Target, the chemotaxis protein CheW from Eubacteriales: MAAEVSKQYIIIYLNNIPHAIEIKYIESIIVMQNITRIPKAQSYFKGVINLRGDVVPVMSLRLRLKMDECDYTNSTRIIILKLEEHGAPVGVIVDAVKEVISLDDSDIEKLSYDETEEKASNSLGIGKYKDELISILNVPSIIGGEKKND

Starting nanobody (VHH), numbered sequentially rather than by an antibody scheme: QVQLQESGGGLVQPGGSLRLSCAASGRIDIDYSMGWFRQAPGKGREFVASIFLLNGRTDYTDSVKGRFTISRDNAKNTMYLQMNNLKPEDTATYYCARWIEDGSNPLNVVPDHWGQGTQVTVSS

Modelled complex:
């Protein structure tokens, strides 16, 4: 028996398009810092940062979602995400952060009804908030790695 | 324009308690941390406690863990520091501050706004 559970999300921007990240995954938000490049196959991987003494990998969320990169601004943030309390942190670069919103299941229209497709998708669905449509990001899929499709 | 005002300082005996308040005028965005620093005479400013506004995660310097508690009342736009079991070493001017994290140690944080400070004196 599924209950309607309101969840909280932060609204972030990529190319002036709003996206939502569930706050349960967010450990911290920091300003841009210098990123140490490490050779990698994935184009969206920018390198690593020193986060209070820990080495944390950082990716471009624009590139991860197949958008064009842009120059960083004073609004650019690195969001430090963890899938679980014991998980390794991963940084994602976003153009800006805006506000926290609450959505329940009735506010979200899923893009797929197949659990396999849902878990592999970078989006969990489309949220409706104040007459705007907002893509709800699938954090585990985005930071847990890319599966190649044939 | 954000302004930060501390209150609640005073004179207290060792083992006593005080509660500091920091009222903010104006909105502080959710990607900010807020916190308390203190400065004893002849010493540098030191980090005491912080709270990340988005998720409420807190941090404390070792010397105050278990005795001090930082909290925030979003409705009143006010941050608090509950100080229990005060010791003479806690004597200092206490400042509230806000900043966006840069990933460094909290001791090296550079706040963009400070309060004017409130004096806490712990003596018999």
């Amino acid at each position: 028996m599924a209950a309607e559970v309101s969840k909280q999300y932060i609204i972030i921007y990529l190319n002036n398009i709003p996206h939502a990240i569930e706050i349960k995954y967010i450990e911290s938000i920091i300003v841009m810092q210098n990123i140490t490049r490490i050779p990698k196959a994935q184009s969206y991987f920018k390198g690593v940062i020193n986060l209070r003494g820990d080495v944390v990998p950082v990716m471009s969320l624009r590139l991860r979602l197949k958008m064009d990169e842009c120059d960083y601004t004073n609004s650019t943030r690195i969001i430090i995400l963890k899938l679980e309390e014991h998980g390794a942190p991963v940084g994602v670069i976003v153009d800006a952060v805006k506000e926290v919103i609450s959505l329940d299941d009735s506010d979200i229209e899923k893009l797929s009804y197949d659990e396999t497709e849902e878990k592999a998708s970078n989006s969990l669905g489309i949220g409706k908030y104040k007459d705007e449509l907002i893509s709800i990001l699938n954090v585990p899929s985005i930071i847990g790695g890319e599966k190649k499709n044939d | 324009q954000v302004q930060l005002q501390e209150s609640g300082g005073g004179l207290v005996q060792p083992g006593g308690s005080l509660r500091l308040s920091c009222a903010a005028s104006g909105r502080i965005d959710i990607d900010y941390s807020m916190g308390w620093f203190r400065q004893a005479p002849g010493k540098g400013r030191e980090f005491v406690a912080s709270i990340f506004l988005l998720n409420g995660r807190t941090d404390y310097t070792d010397s105050v863990k278990g005795r001090f508690t930082i909290s925030r009342d979003n409705a009143k736009n006010t941050m608090y520091l509950q100080m229990n079991n005060l010791k003479p070493e806690d004597t200092a001017t206490y400042y509230c501050a806000r900043w966006i994290e840069d990933g460094s140690n909290p001791l090296n944080v550079v706040p963009d706004h400070w309060g004017q400070g409130t004096q806490v004196t712990v003596s018999s």

The site on CheW lies mostly on strands, with hydrophobic residues such as Ile10, Ile29, Val97 and Val100 alongside the charged Glu27 and Arg77. Ile23 comes from a helix, and Ile26, Val31, Gln33 and Arg52 from loops. All structures and effects described here come from computational prediction, not from experiment. Each round edits the baseline, the leading design at that point.

Round 1, D31E+E101P+S104D, is predicted to bind far more weakly than the start. Originally, CDR1 Asp31 rests against target Ile29 and Val97 and forms a salt bridge with Arg77. In CDR3, Glu101 pairs with target Arg52, touches Ile30 and hydrogen-bonds to the Val31 backbone, while Ser104 only grazes Arg52. The variant cannot be placed reliably, so contacts do not identify the cause.

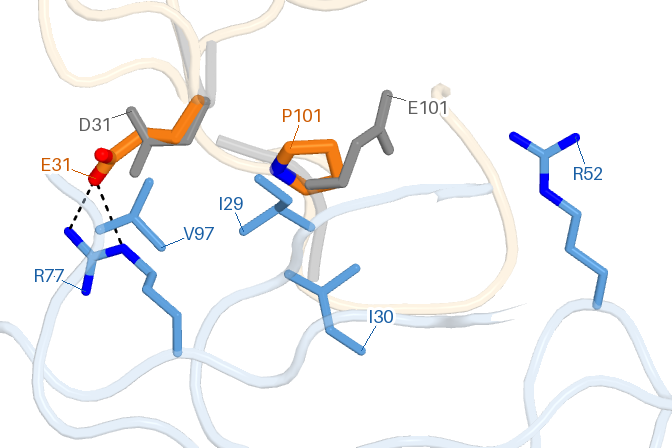
D31E and E101P near target Ile29, Ile30, Arg52 and Arg77, with old side chains gray, new ones orange and target residues blue. These views use one predicted model apiece and draw its polar contacts as dashes; the text goes by what most predictions agree on, which may be fewer bonds.

In round 2, L54I+E101P+D102T, computed binding drops sharply. CDR2 Leu54 normally nestles among target Ile10, Ile23 and Ile26, and CDR3 Asp102 makes a backbone hydrogen bond to target Gln33. Again no dependable complex emerges to separate the edits.

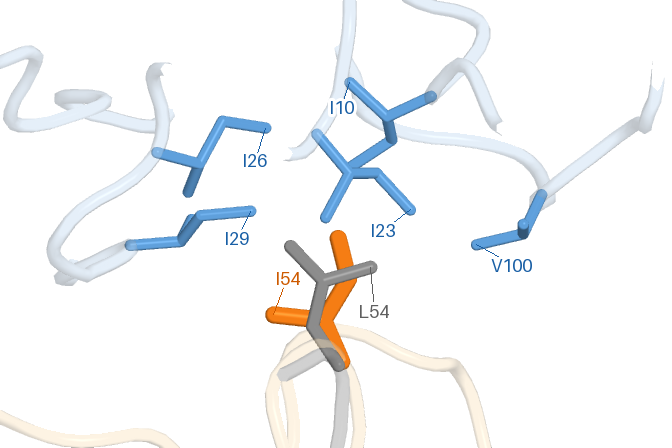
L54I among target Ile10, Ile23, Ile26 and Ile29.

Round 3, D31N+L54D+I100F, is expected to be a much weaker binder. Its placement is uncertain, but the chemistry suggests reasons. Asn31 lacks the charge that pairs with target Arg77, and Asp54 brings a charge into a hydrophobic patch. Phe100 also adds bulk where CDR3 meets target Val31.

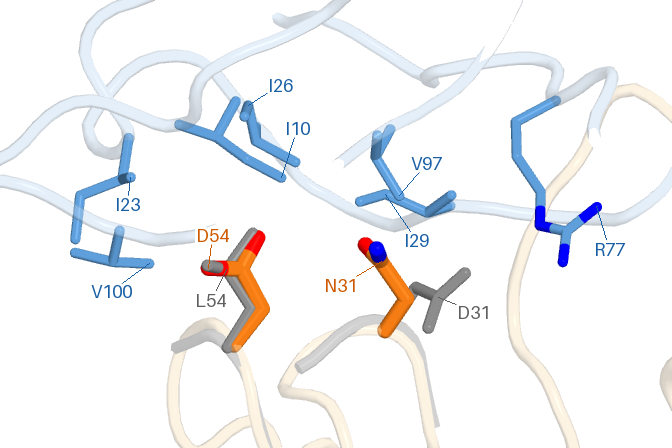
D31N and L54D overlaid on the earlier pose, near target Ile10, Ile23, Ile26 and Arg77.

With L54V+G103L+P106N in round 4, computed binding goes down. Val54 keeps leucine's partners, and Asn106 gives up only a glancing contact with target Arg52. Leu103 reaches target Ile30 and Leu51 but loses glycine's backbone bond with Arg52. The binder's hydrogen bonds from Asn55 to target Glu27 and from Asp102 to target Gln33 also disappear, and the new hydrophobic contacts apparently do not compensate.

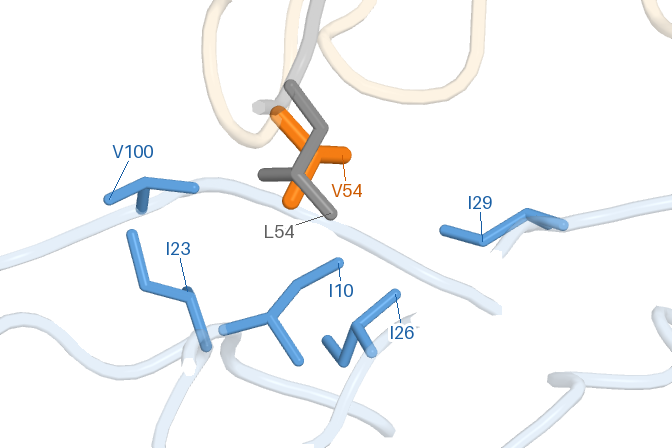
L54V beside target Ile10, Ile23 and Ile26.

Round 5, I100L+N105L, is predicted to bind more tightly and becomes the baseline. Leu100 preserves the contact with target Val31. Leu105 lies against target Arg52, which asparagine only brushed. Arginine's long aliphatic stem suits a nonpolar neighbor, a plausible source of the gain, although neither edit is tested alone.

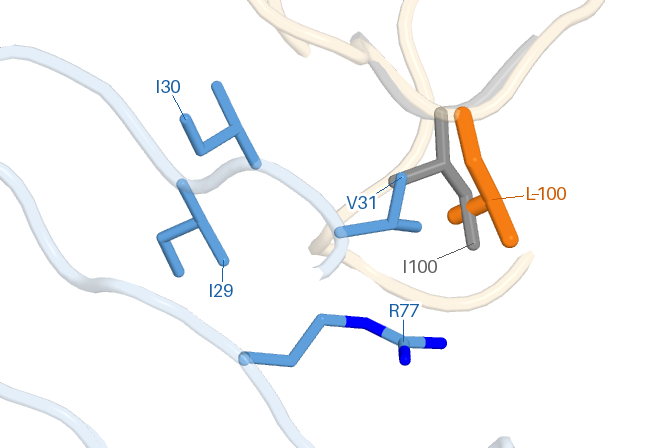
I100L near target Ile29, Ile30 and Val31.

Computed binding goes up in round 6, F52L+L54I+E101P, and these edits are carried forward too. CDR2 Leu52 touches target Ser28 but loses phenylalanine's contact with Ile29. Ile54 retains the previous baseline's contacts with target Ile10, Ile23, Ile26 and Ile29. Pro101 keeps the backbone bond with target Val31 while giving up Ile30 and the Arg52 salt bridge.

The contacts do not explain this gain, though proline may stiffen CDR3 in a useful shape. L54I and E101P both appear in round 2, so their effect evidently depends on the accompanying residues.

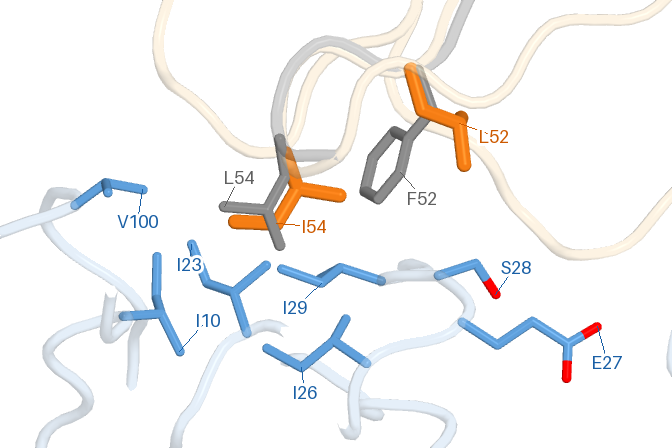
F52L and L54I near target Ile10, Ile23, Ile26, Ser28 and Ile29.

Round 7, D31E+S104D, yields a far weaker predicted binder. The longer Glu31 still pairs with target Arg77 but no longer touches Ile29 or Val97. Asp104 loses the backbone hydrogen bond that Ser104 makes to target Arg52 in this baseline, and forms no salt bridge in return. Either loss could contribute.

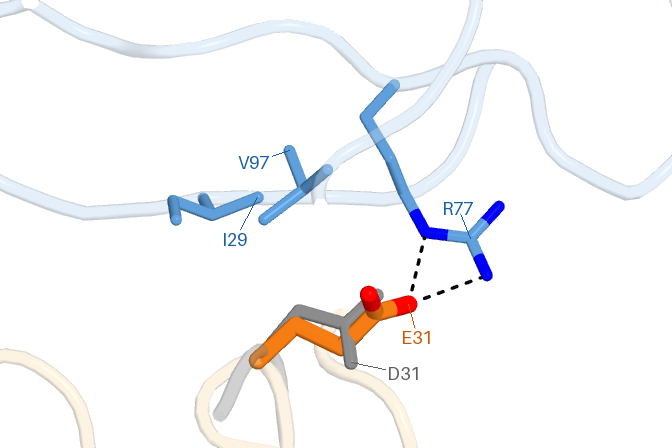
D31E beside target Ile29, Arg77 and Val97.

D31N+L100R, in round 8, is predicted to bind much more weakly, and the complex is too uncertain to read. Asn31 cannot form a salt bridge with target Arg77. Arg100 puts a positive charge where leucine covered target Val31, which is probably also unfavorable.

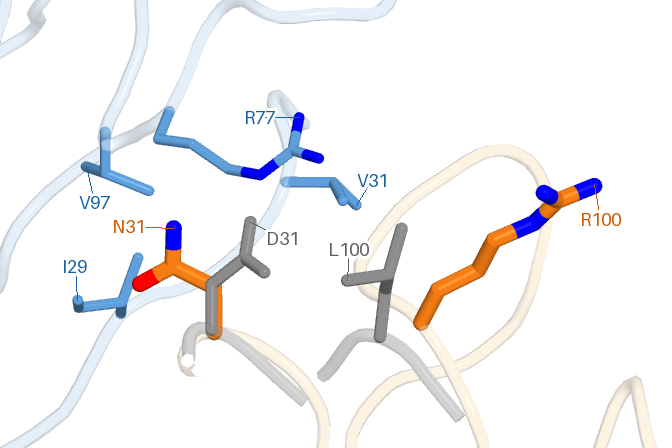
D31N and L100R superposed on the earlier pose, near target Ile29, Val31 and Arg77.

Round 9, I30P+D102T, lowers computed binding. In CDR1, Pro30 touches target Ile10 and Glu99 as well as isoleucine's partner, Val100. The backbone bond at binder position 102 shifts from target Gln33 to Arg52, and binder Gly103 bonds to Gln33 instead. A wider set of contacts does not bring a better prediction here.

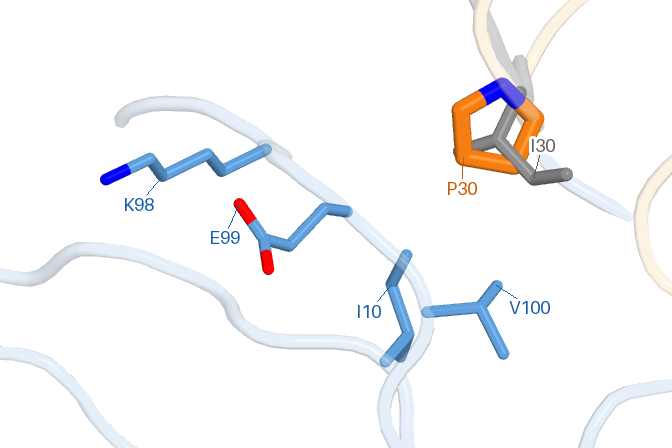
I30P near target Ile10, Glu99 and Val100.

Round 10, I30P+D31E+D102T, is likewise expected to be a weaker binder than the baseline. Pro30 and Thr102 behave as in round 9. This time Glu31 keeps aspartate's contacts with target Ile29, Val97 and Arg77, so the longer acid can fit, but it does not reverse the decline.

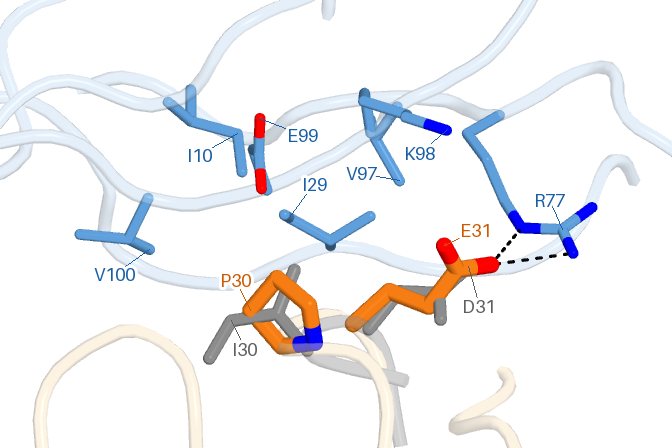
I30P and D31E near target Ile10, Ile29, Arg77, Val97 and Val100.

For round 11, I30P+D102T+S104D, computed binding falls. Pro30 makes the same broadened contacts, while Thr102 keeps the bond to target Gln33 and adds contact with Val31. Asp104 again loses serine's bond to target Arg52, which may be part of the cost.

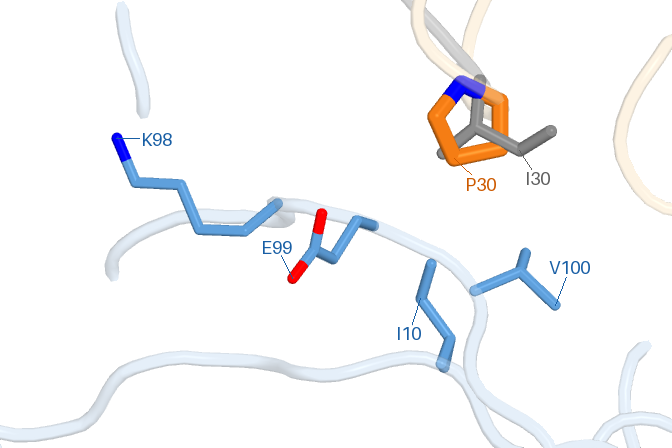
I30P with target Ile10, Lys98, Glu99 and Val100.

Round 12, D31L+D59W+L100I, is predicted to bind far more weakly. Leu31 still touches target Ile29 and Val97 but cannot pair with Arg77. In CDR2, Trp59 leans on target Arg52 where the baseline's Asp59 forms a salt bridge. Ile100 stays on target Val31, while binder Ile54 loses target Ile23. The missing charge pairs are the likeliest explanation.

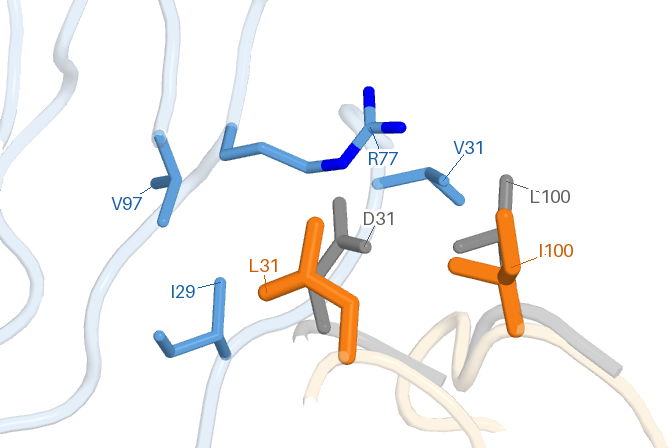
D31L and L100I near target Ile29, Val31, Arg77 and Val97.

A steep fall in computed binding follows I54Y+D102E+G103P in round 13, with no reliable binding arrangement. Tyr54 may be too large for the target's isoleucine cluster. Glu102 lengthens the residue bonded to target Gln33, and Pro103 restricts a backbone that bonded with target Arg52 and removes its amide hydrogen.

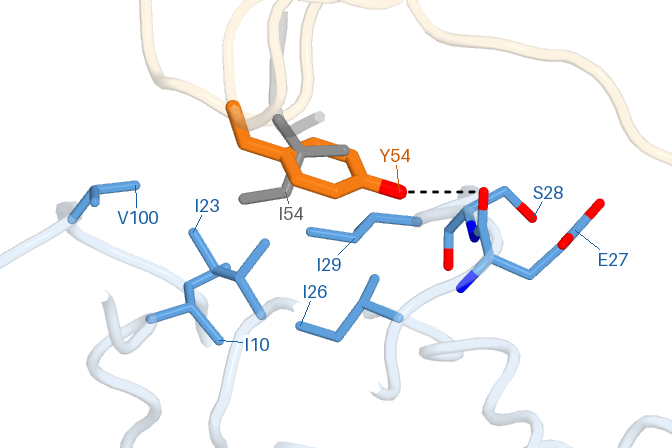
I54Y near target Ile10, Ile23, Ile26 and Ile29.

Round 14, I30P+S104D, is expected to bind more weakly. Pro30 spreads across target Ile10 and Lys98 through Val100, and CDR1 Arg27 gains a hydrogen bond to the target's Lys98 backbone. However, binder positions 103 and 104 both lose their backbone bonds to target Arg52, which may outweigh those additions.

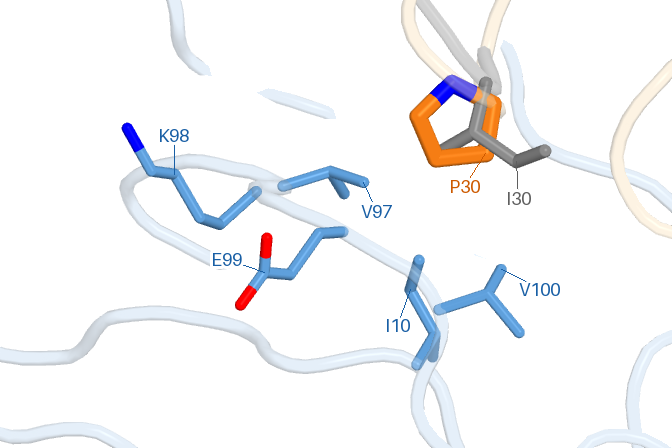
I30P beside target Ile10, Lys98, Glu99 and Val100.

Round 15, R27K+L52Y+S104A, gives a much weaker predicted binder. Lys27 loses arginine's faint contact with target Lys98 and Glu99. Tyr52 keeps target Ser28 and adds a hydrogen bond to the Ile29 backbone, but Ala104 loses the bond to target Arg52. Binder Arg57 also comes close to that arginine, a likely repulsion, and binder Ile54 slips off target Ile23.

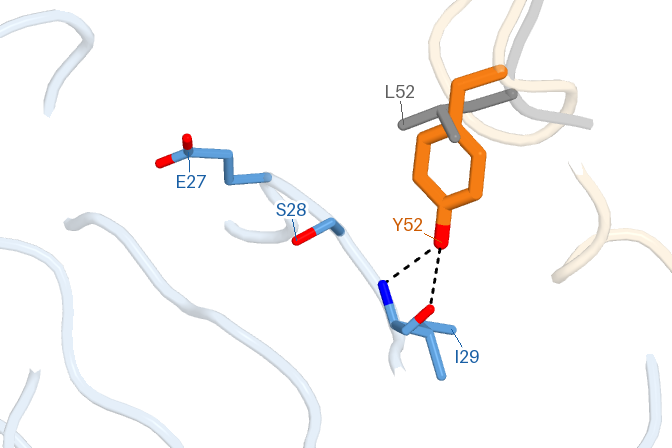
L52Y near target Glu27, Ser28 and Ile29.

In round 16, D59E+D102Y+G103I, computed binding goes down heavily, and the model cannot settle on a placement. Glu59 lengthens the acid paired with target Arg52. Tyr102 and Ile103 add bulk to a turn that bonds to target Gln33 and Arg52 through its backbone, so crowding is a possible cause.

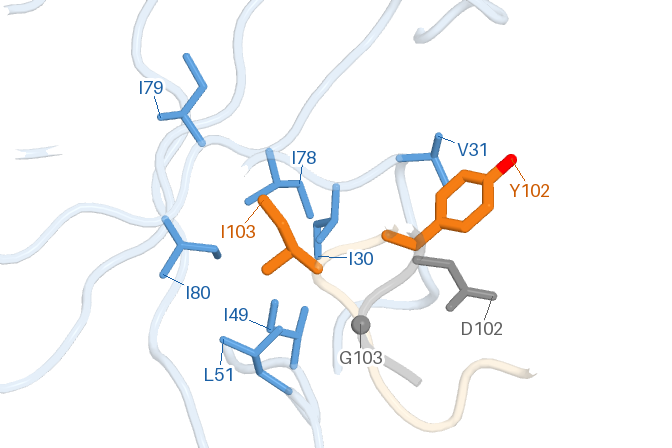
D102Y and G103I laid over the earlier pose, near target Ile30, Val31 and Leu51.

Round 17, I54V+R57Y+S104E, is predicted to bind more weakly. Val54 keeps only target Ile29, losing Ile10, Ile23 and Ile26. Tyr57 drops arginine's marginal contact with target Glu27, while Glu104 preserves the backbone bond to target Arg52. Poorer filling of the hydrophobic patch may be responsible, although valine did reach those isoleucines in round 4.

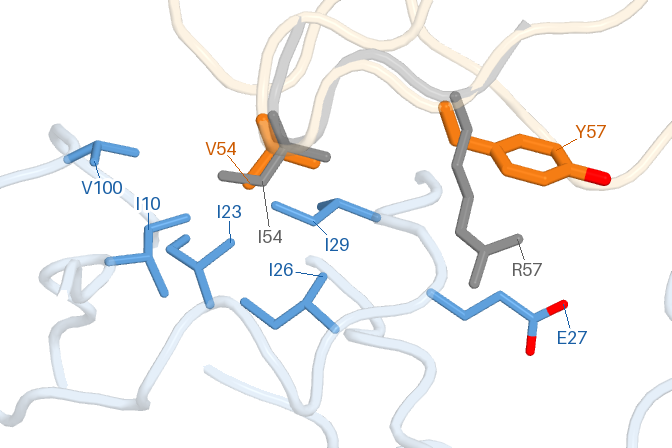
I54V and R57Y near target Ile10, Ile23, Ile26, Glu27 and Ile29.

The best design is that of round 6, carrying F52L+L54I+I100L+E101P+N105L. It is predicted to bind far more tightly than the start, with a confidently modelled interface.

Final sequence: QVQLQESGGGLVQPGGSLRLSCAASGRIDIDYSMGWFRQAPGKGREFVASILLINGRTDYTDSVKGRFTISRDNAKNTMYLQMNNLKPEDTATYYCARWLPDGSLPLNVVPDHWGQGTQVTVSS

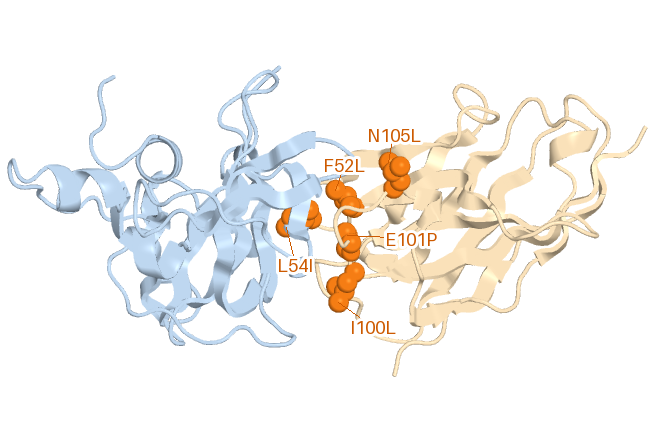
The final complex, with CheW pale blue, the nanobody pale orange and side chains that differ from the start as orange spheres.

For this site, the predictions favor medium-sized aliphatic side chains on the binder: Ile54 in the cluster of target Ile10, Ile23, Ile26 and Ile29, Ile30 on target Val100, Leu52 at target Ser28, Leu100 on target Val31 and Leu105 along target Arg52. They also favor short acids facing the target's arginines, with Asp31 at Arg77 and Asp59 at Arg52. Hydrogen bonds complete the interface. Binder Asn55 engages the backbone of target Ile26 and Glu27, and the main chain of binder Pro101, Asp102, Gly103 and Ser104 engages target Val31, Gln33 and Arg52.

The predictions argue against neutralizing the binder's acids at 31 and 59, placing charged or aromatic residues at 54 or 100, introducing proline at 30, and replacing residues 102 to 104, particularly Gly103. Because every round combines edits, these preferences are inferred from combinations and may shift in another background.